# Reading the interface of a minibinder against guanylate kinase

The starting design is a 64-residue, four-helix minibinder modelled against a bacterial guanylate kinase, the enzyme that phosphorylates GMP. All structures and binding effects here come from computation, and none has been measured.

Target sequence: MGKSGKLVVISGPSGAGKSTIVAEVLRRTGAAFSVSATTRKPRPGEQDGREYRFVDRAAFERMIDAGELLEWAEVFGQYYGTPAGPVREALAAGRTVVLDIDVQGGLQVHRAMPDATFVLIVPPSAETLSGRLRGRGTESPESIARRLAQARKEIETAQESGVYNDTIINDDLETAIRNVVRIVNRE

Starting binder: MTEREIFLEMMKIHVEEAERHPHDLRPLMQFVQANPQFVDTSPEEKGNMDAADYRALLERLEAQ

Structure prediction before any mutation:
Amino acid sequence: MGKSGKLVVISGPSGAGKSTIVAEVLRRTGAAFSVSATTRKPRPGEQDGREYRFVDRAAFERMIDAGELLEWAEVFGQYYGTPAGPVREALAAGRTVVLDIDVQGGLQVHRAMPDATFVLIVPPSAETLSGRLRGRGTESPESIARRLAQARKEIETAQESGVYNDTIINDDLETAIRNVVRIVNRE
Amino acid sequence: MTEREIFLEMMKIHVEEAERHPHDLRPLMQFVQANPQFVDTSPEEKGNMDAADYRALLERLEAQ
Repeated sequence: MGKSGKLVVISGPSGAGKSTIVAEVLRRTGAAFSVSATTRKPRPGEQDGREYRFVDRAAFERMIDAGELLEWAEVFGQYYGTPAGPVREALAAGRTVVLDIDVQGGLQVHRAMPDATFVLIVPPSAETLSGRLRGRGTESPESIARRLAQARKEIETAQESGVYNDTIINDDLETAIRNVVRIVNRE
Repeated sequence: MTEREIFLEMMKIHVEEAERHPHDLRPLMQFVQANPQFVDTSPEEKGNMDAADYRALLERLEAQ
């Protein structure tokens, strides 16, 4: 019986830089990335298995009923989710897998795989982020306030759940990336 | 600023993120779904859009 790999779930509000961090973490660690399944139709130039695994609604609903998704959601009448099979296969092969999903998806994964590692990426303090954005002149004060309020709400949900035990403040991008890489490589 | 103008600025950020990470449209779609009063495109149409489609929608809304 070989060592099982490690599942790492990375979540964070829009504007915290999560997607940039995840891309670089995958590059530096060689961790497997999970391609989401969806019922939306592929657009011109999209390839099955690249952006998404494209399935029809009946197939997705069978996956739900069979417990073949670690997490899923419906938005605008289309399903999105993380297929459990490819994740479990990679873990069984001793690979680390990174999931880039929202907090609600993370809560579902926790119920299915409570031993996974859950990382929350957060922006710096509200005062720091607000000062940097105002100094650059790139967004209105009202838009900045709404981004901060939305981020705060999502962060509170994650914190109150008790699921996200590793929080990384993305103040300096390189430092944030290194901290997440350290968590991904942690035994 | 109006509520609509704030919505459009926030939508732009979400569209930019989706363009950088086209495999992760859920945050953009959920943001738009939470703010239906500012977008008159049908839910079915929005559910079948990719990042480029959302960029085009944003540009149309900004022109109104």

The binder's first helix lies along the target's Glu142, Arg146 and Arg147. Its second helix covers a hydrophobic patch formed by the target's Val75, Phe76 and Tyr80. The third helix reaches the target's Phe76 and Lys41, and the fourth forms a salt bridge with the target's Arg43. Each candidate is made from the running best and compared with it.

## 1. E17S

Carrying E17S, the binder is predicted to interact more weakly with the target than the starting design does. Glu17, in the first helix, hydrogen bonds to the target's Ser14 and the backbone of Gly15. Serine only grazes the target's Ser19, and the binder settles into a different position. The shorter side chain probably cannot reach the glutamate's partners, and the mutation is dropped.

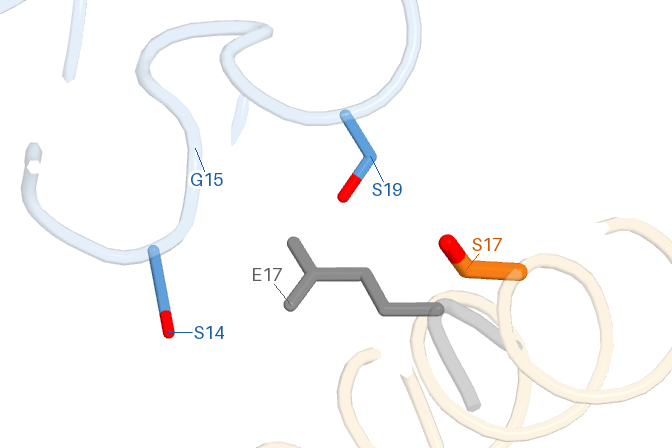
E17S beside the target's Ser14, Gly15 and Ser19, with the old side chain in gray, the new one in orange and target residues in blue. The close-ups each come from a single predicted structure, whose polar contacts are dashed; some don't hold up in repeat predictions, and the text doesn't count them.

## 2. F31L

In simulations of the complex, the F31L variant is predicted to bind far less favorably than the running best. Phe31, in the second helix, only brushes the target's Gln150, and with leucine there is no reliable placement of the binder to inspect. So slight a contact cannot explain the loss. The ring may support the binder's own fold, and it stays.

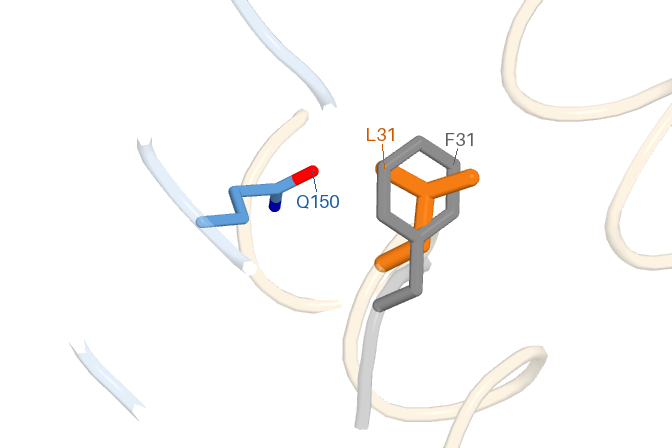
F31L near the target's Gln150.

## 3. N48Q

The N48Q variant's predicted affinity for the target increases. Asn48, in the third helix, hydrogen bonds to the backbone of the target's Lys41. Glutamine keeps that bond, adds one to the target's Gln78 and rests against its Arg40. The extra methylene plausibly lets the same amide group reach more partners. Although some hydrogen bonds disappear elsewhere, N48Q becomes the running best.

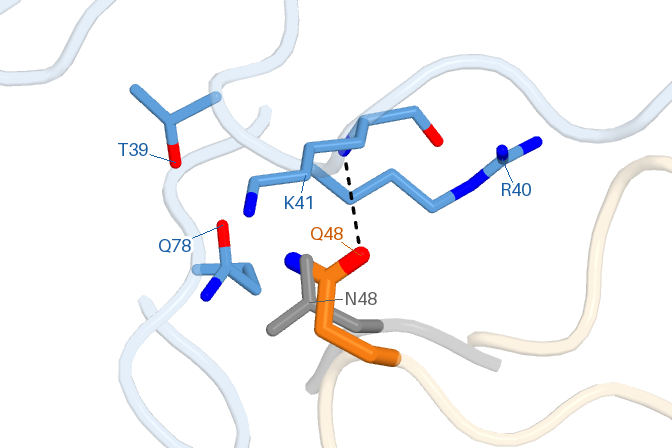
N48Q with the target's Thr39, Arg40, Lys41 and Gln78.

## 4. L25R

The modelled complex with the L25R variant is much less tight than that of the running best. Leu25, in the second helix, makes only marginal contact with the target's Arg43. Arginine puts a positive charge beside the target's Arg40, so repulsion is a likely contributor. Contacts gained along the binder's first helix do not compensate, and leucine stays.

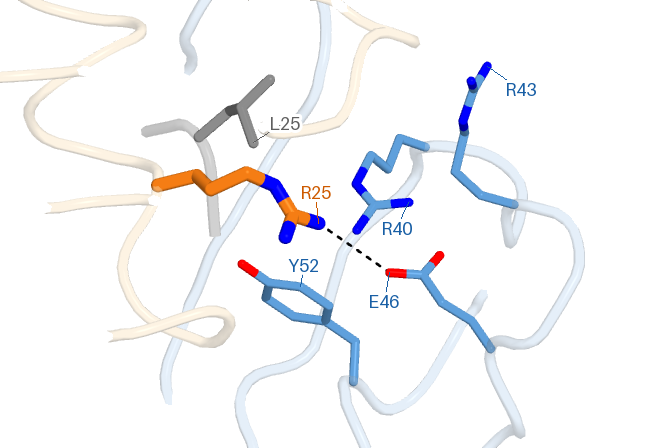
L25R among the target's Arg40, Arg43, Glu46 and Tyr52.

## 5. K46R

With K46R, the computed interaction is much weaker than that of the running best. Lysine and arginine at this third-helix position both lie against the target's Phe76, so the local contact does not explain the difference. Farther away, the binder's Glu3 loses its salt bridge to the target's Arg146, and its Glu9 loses a bond to the target's Ser140 backbone. The bulkier guanidinium group may alter how the binder sits. Lysine is retained.

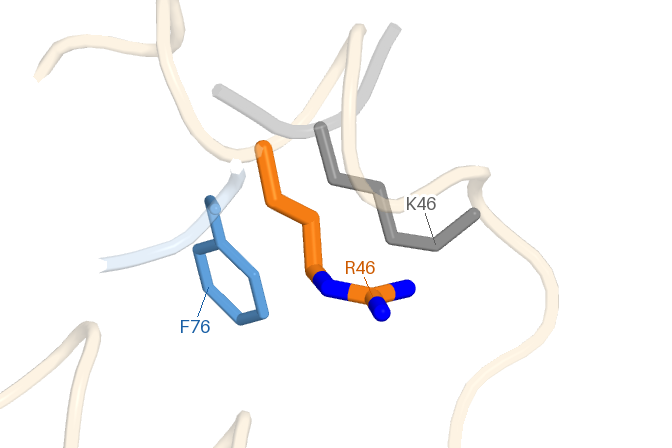
K46R against the target's Phe76.

## 6. M10Q

In simulations, the M10Q variant is predicted to bind about as favorably as the running best. Met10, in the first helix, leans on the target's Ser143 and Arg146, whereas glutamine hydrogen bonds to the target's Gln150. Trading packing for a polar bond appears to come out even, so the mutation is not adopted.

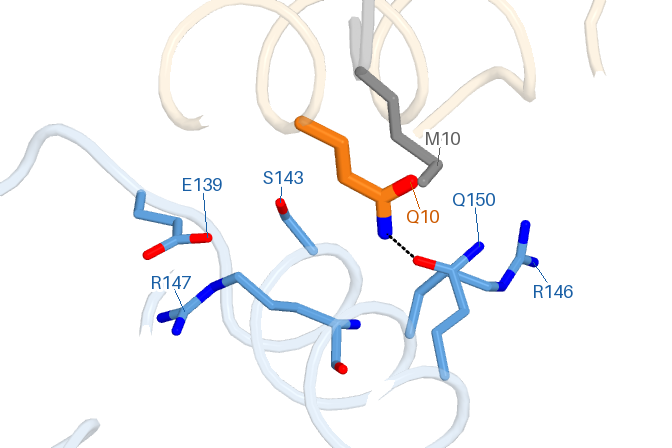
M10Q with the target's Glu139, Ser143, Arg146, Arg147 and Gln150.

## 7. D24Q

The D24Q variant's predicted affinity rises above that of the running best, where Asp24, early in the second helix, scarcely reaches the target's Tyr52. In the starting model it paired with the target's Lys18 but also sat near the negatively charged Asp100.

Glutamine hydrogen bonds to the target's Asp100, as the binder's His23 now does too, and the binder's Pro22 takes over from His23 in making a backbone bond to the target's Tyr52. Replacing an acid with a neutral hydrogen bond donor likely makes this acidic spot easier to approach. The running best now carries N48Q+D24Q.

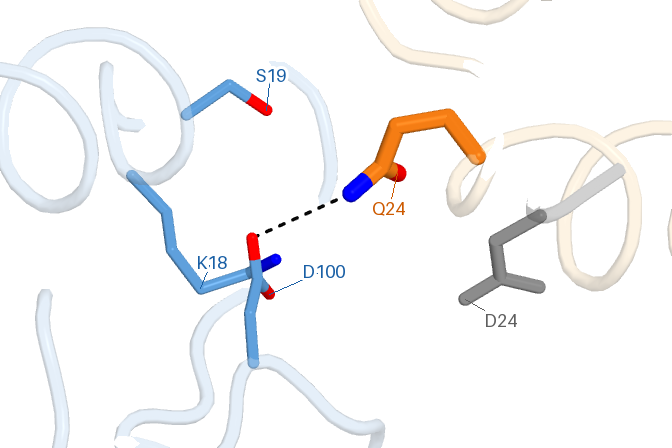
D24Q with the target's Lys18, Ser19 and Asp100, the old binder superimposed on the new pose.

## 8. L25Y

The L25Y complex is predicted to be far less tight than that of the running best, in which Leu25 now rests against the target's Arg40. Tyrosine hydrogen bonds to that arginine and contacts the target's Tyr52, but the binder's Pro22 and His23 lose their bonds to the target's Tyr52 and Asp100. Since arginine also fares badly here, the site may lack room for a larger, more polar side chain. Leucine is kept.

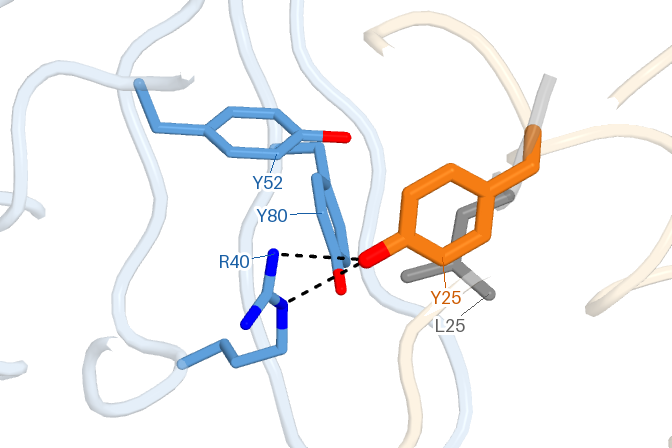
L25Y with the target's Arg40, Tyr52 and Tyr80.

## 9. G47I

Carrying G47I, the binder forms a weaker predicted interaction than the running best. Gly47, in the third helix, lies just within reach of the target's Arg40, Phe76 and Gln78. Isoleucine presses against these and Tyr80, while the binder's Leu25 loses the target's Arg40 and its Pro22 loses the bond to the target's Tyr52. The branched side chain may act as a wedge, adding contact locally at its neighbors' expense. Glycine remains.

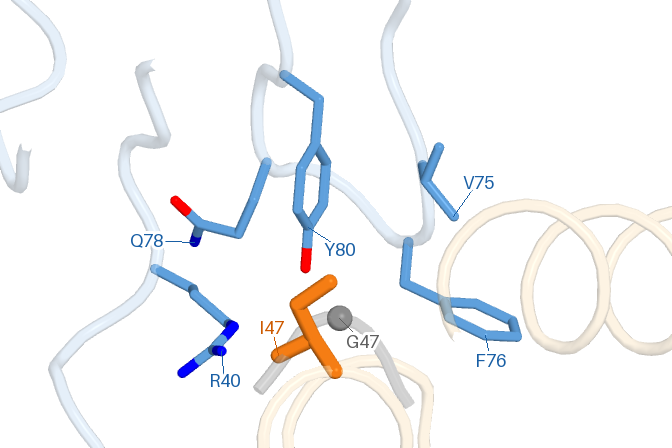
G47I among the target's Arg40, Val75, Phe76, Gln78 and Tyr80.

## 10. V32R

In simulations, the V32R variant is expected to bind much less favorably than the running best. Val32, in the second helix, sits against the target's Phe76. Arginine does too, while the binder's His21 loses touch with the target's Ser19. These changes hardly account for so large a drop, though a long, charged side chain may suit the hydrophobic patch poorly. The mutation is discarded.

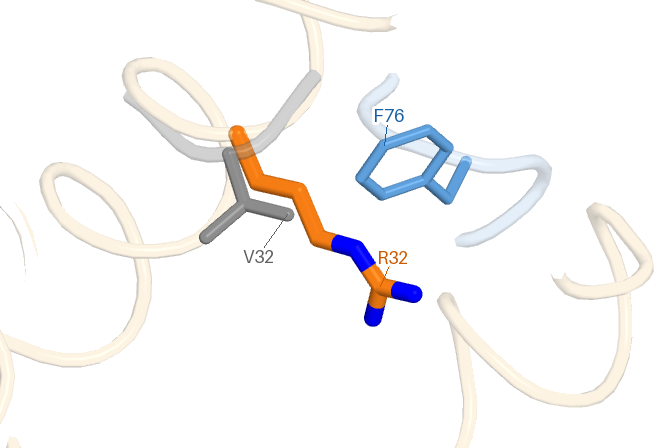
V32R beside the target's Phe76.

## 11. V32W

The V32W variant's computed affinity decreases, though less sharply than with arginine. Tryptophan preserves valine's contact with the target's Phe76, and the binder's Gln33 and Pro43 gain contacts with that residue too, so the contacts leave the decline unexplained. Together, the two substitutions suggest that this position prefers a compact nonpolar side chain. Valine stays.

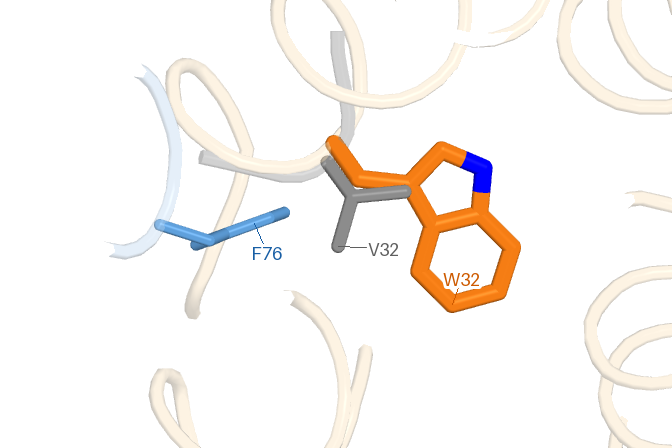
V32W beside the target's Phe76.

## 12. D53E

The modelled D53E complex is about as tight as that of the running best. Aspartate and glutamate at this fourth-helix position both form a salt bridge with the target's Arg43. The flexible arginine can presumably accommodate either length of acid. With nothing gained, Asp53 is retained.

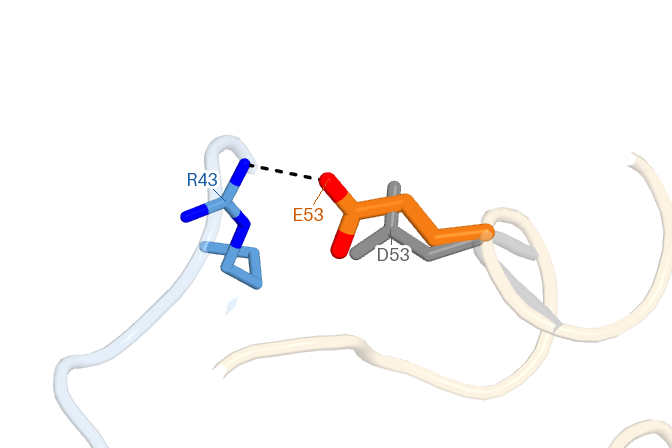
D53E with the target's Arg43.

## 13. I13Q

With I13Q, the predicted interaction roughly matches that of the running best. Ile13, in the first helix, touches the target's Glu139 and Arg147, and glutamine keeps only the Glu139 contact. These polar surroundings seem not to require a hydrophobic partner. The mutation is not carried forward.

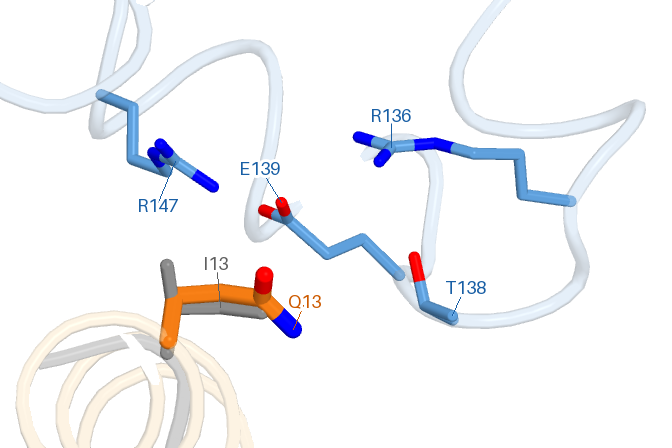
I13Q with the target's Arg136, Thr138, Glu139 and Arg147.

## 14. Q33G

In simulations, the Q33G variant is predicted to bind less favorably than the running best. Gln33, in the second helix, covers the target's Val75 and Phe76, whereas glycine only skims Phe76. The binder's Pro22 and His23 also lose their bonds to the target's Tyr52 and Asp100. Lost packing and glycine's tendency to loosen helices could both contribute, and glutamine stays.

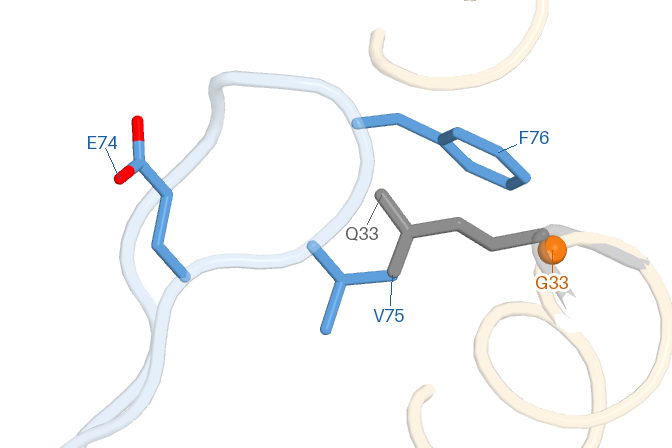
Q33G with the target's Glu74, Val75 and Phe76.

## 15. I13V

The I13V variant's predicted affinity is essentially maintained. The shorter valine gives up isoleucine's packing against the target's Glu139 and Arg147, leaving faint contacts with its Gly15 and Arg147. As with glutamine, this suggests that the packing here contributes little. The running best is unchanged.

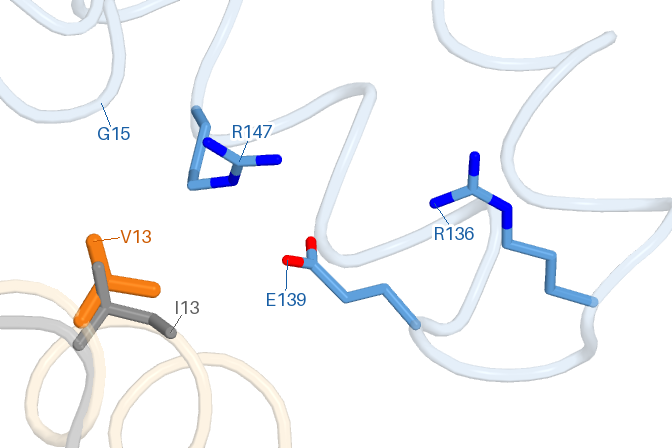
I13V with the target's Gly15, Arg136, Glu139 and Arg147.

## What this target wants from a binder

The best design overall is N48Q+D24Q, predicted to bind far better than the starting design, with a confidently modelled interface.

Final binder: MTEREIFLEMMKIHVEEAERHPHQLRPLMQFVQANPQFVDTSPEEKGQMDAADYRALLERLEAQ

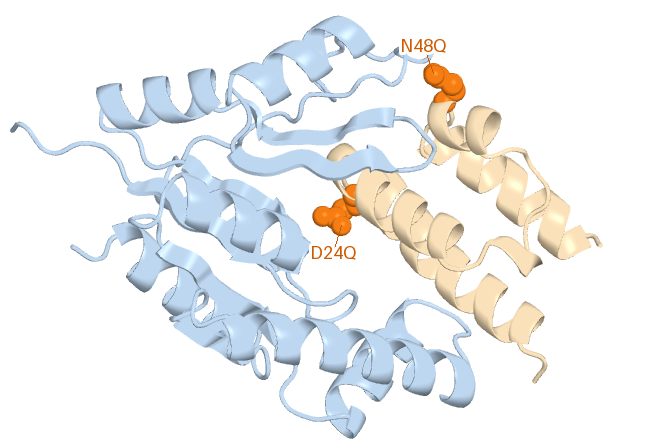
The whole final complex, with the target in pale blue, the binder in pale orange and the side chains that differ from the start as orange spheres.

The predictions favor glutamine at binder positions 24 and 48. The first offers a neutral hydrogen bond donor to the target's Asp100. The second bonds to the target's Lys41 backbone, although its contacts with Arg40 and Gln78 do not persist in the final model.

The target's patch of Val75, Phe76 and Tyr80 is covered by the binder's Met29, Gln30, Val32, Gln33 and Lys46. Here the predictions favor a compact nonpolar residue at 32, glutamine over glycine at 33, lysine over arginine at 46, and glycine over isoleucine at neighboring 47. They also favor keeping Leu25 and Phe31, and glutamate over serine at 17, even though Glu17 and Phe31 are not among the final model's main contacts.

Salt bridges link the binder's Glu3, Arg26 and Asp53 to the target's Arg146, Glu71 and Arg43, respectively. Only position 53 is varied, and either acid serves there. Binder positions 10 and 13 also tolerate the substitutions tried.

The models argue against positive charge beside the target's Arg40, and against extra bulk at binder positions 25, 32 and 47, even when it brings new contacts.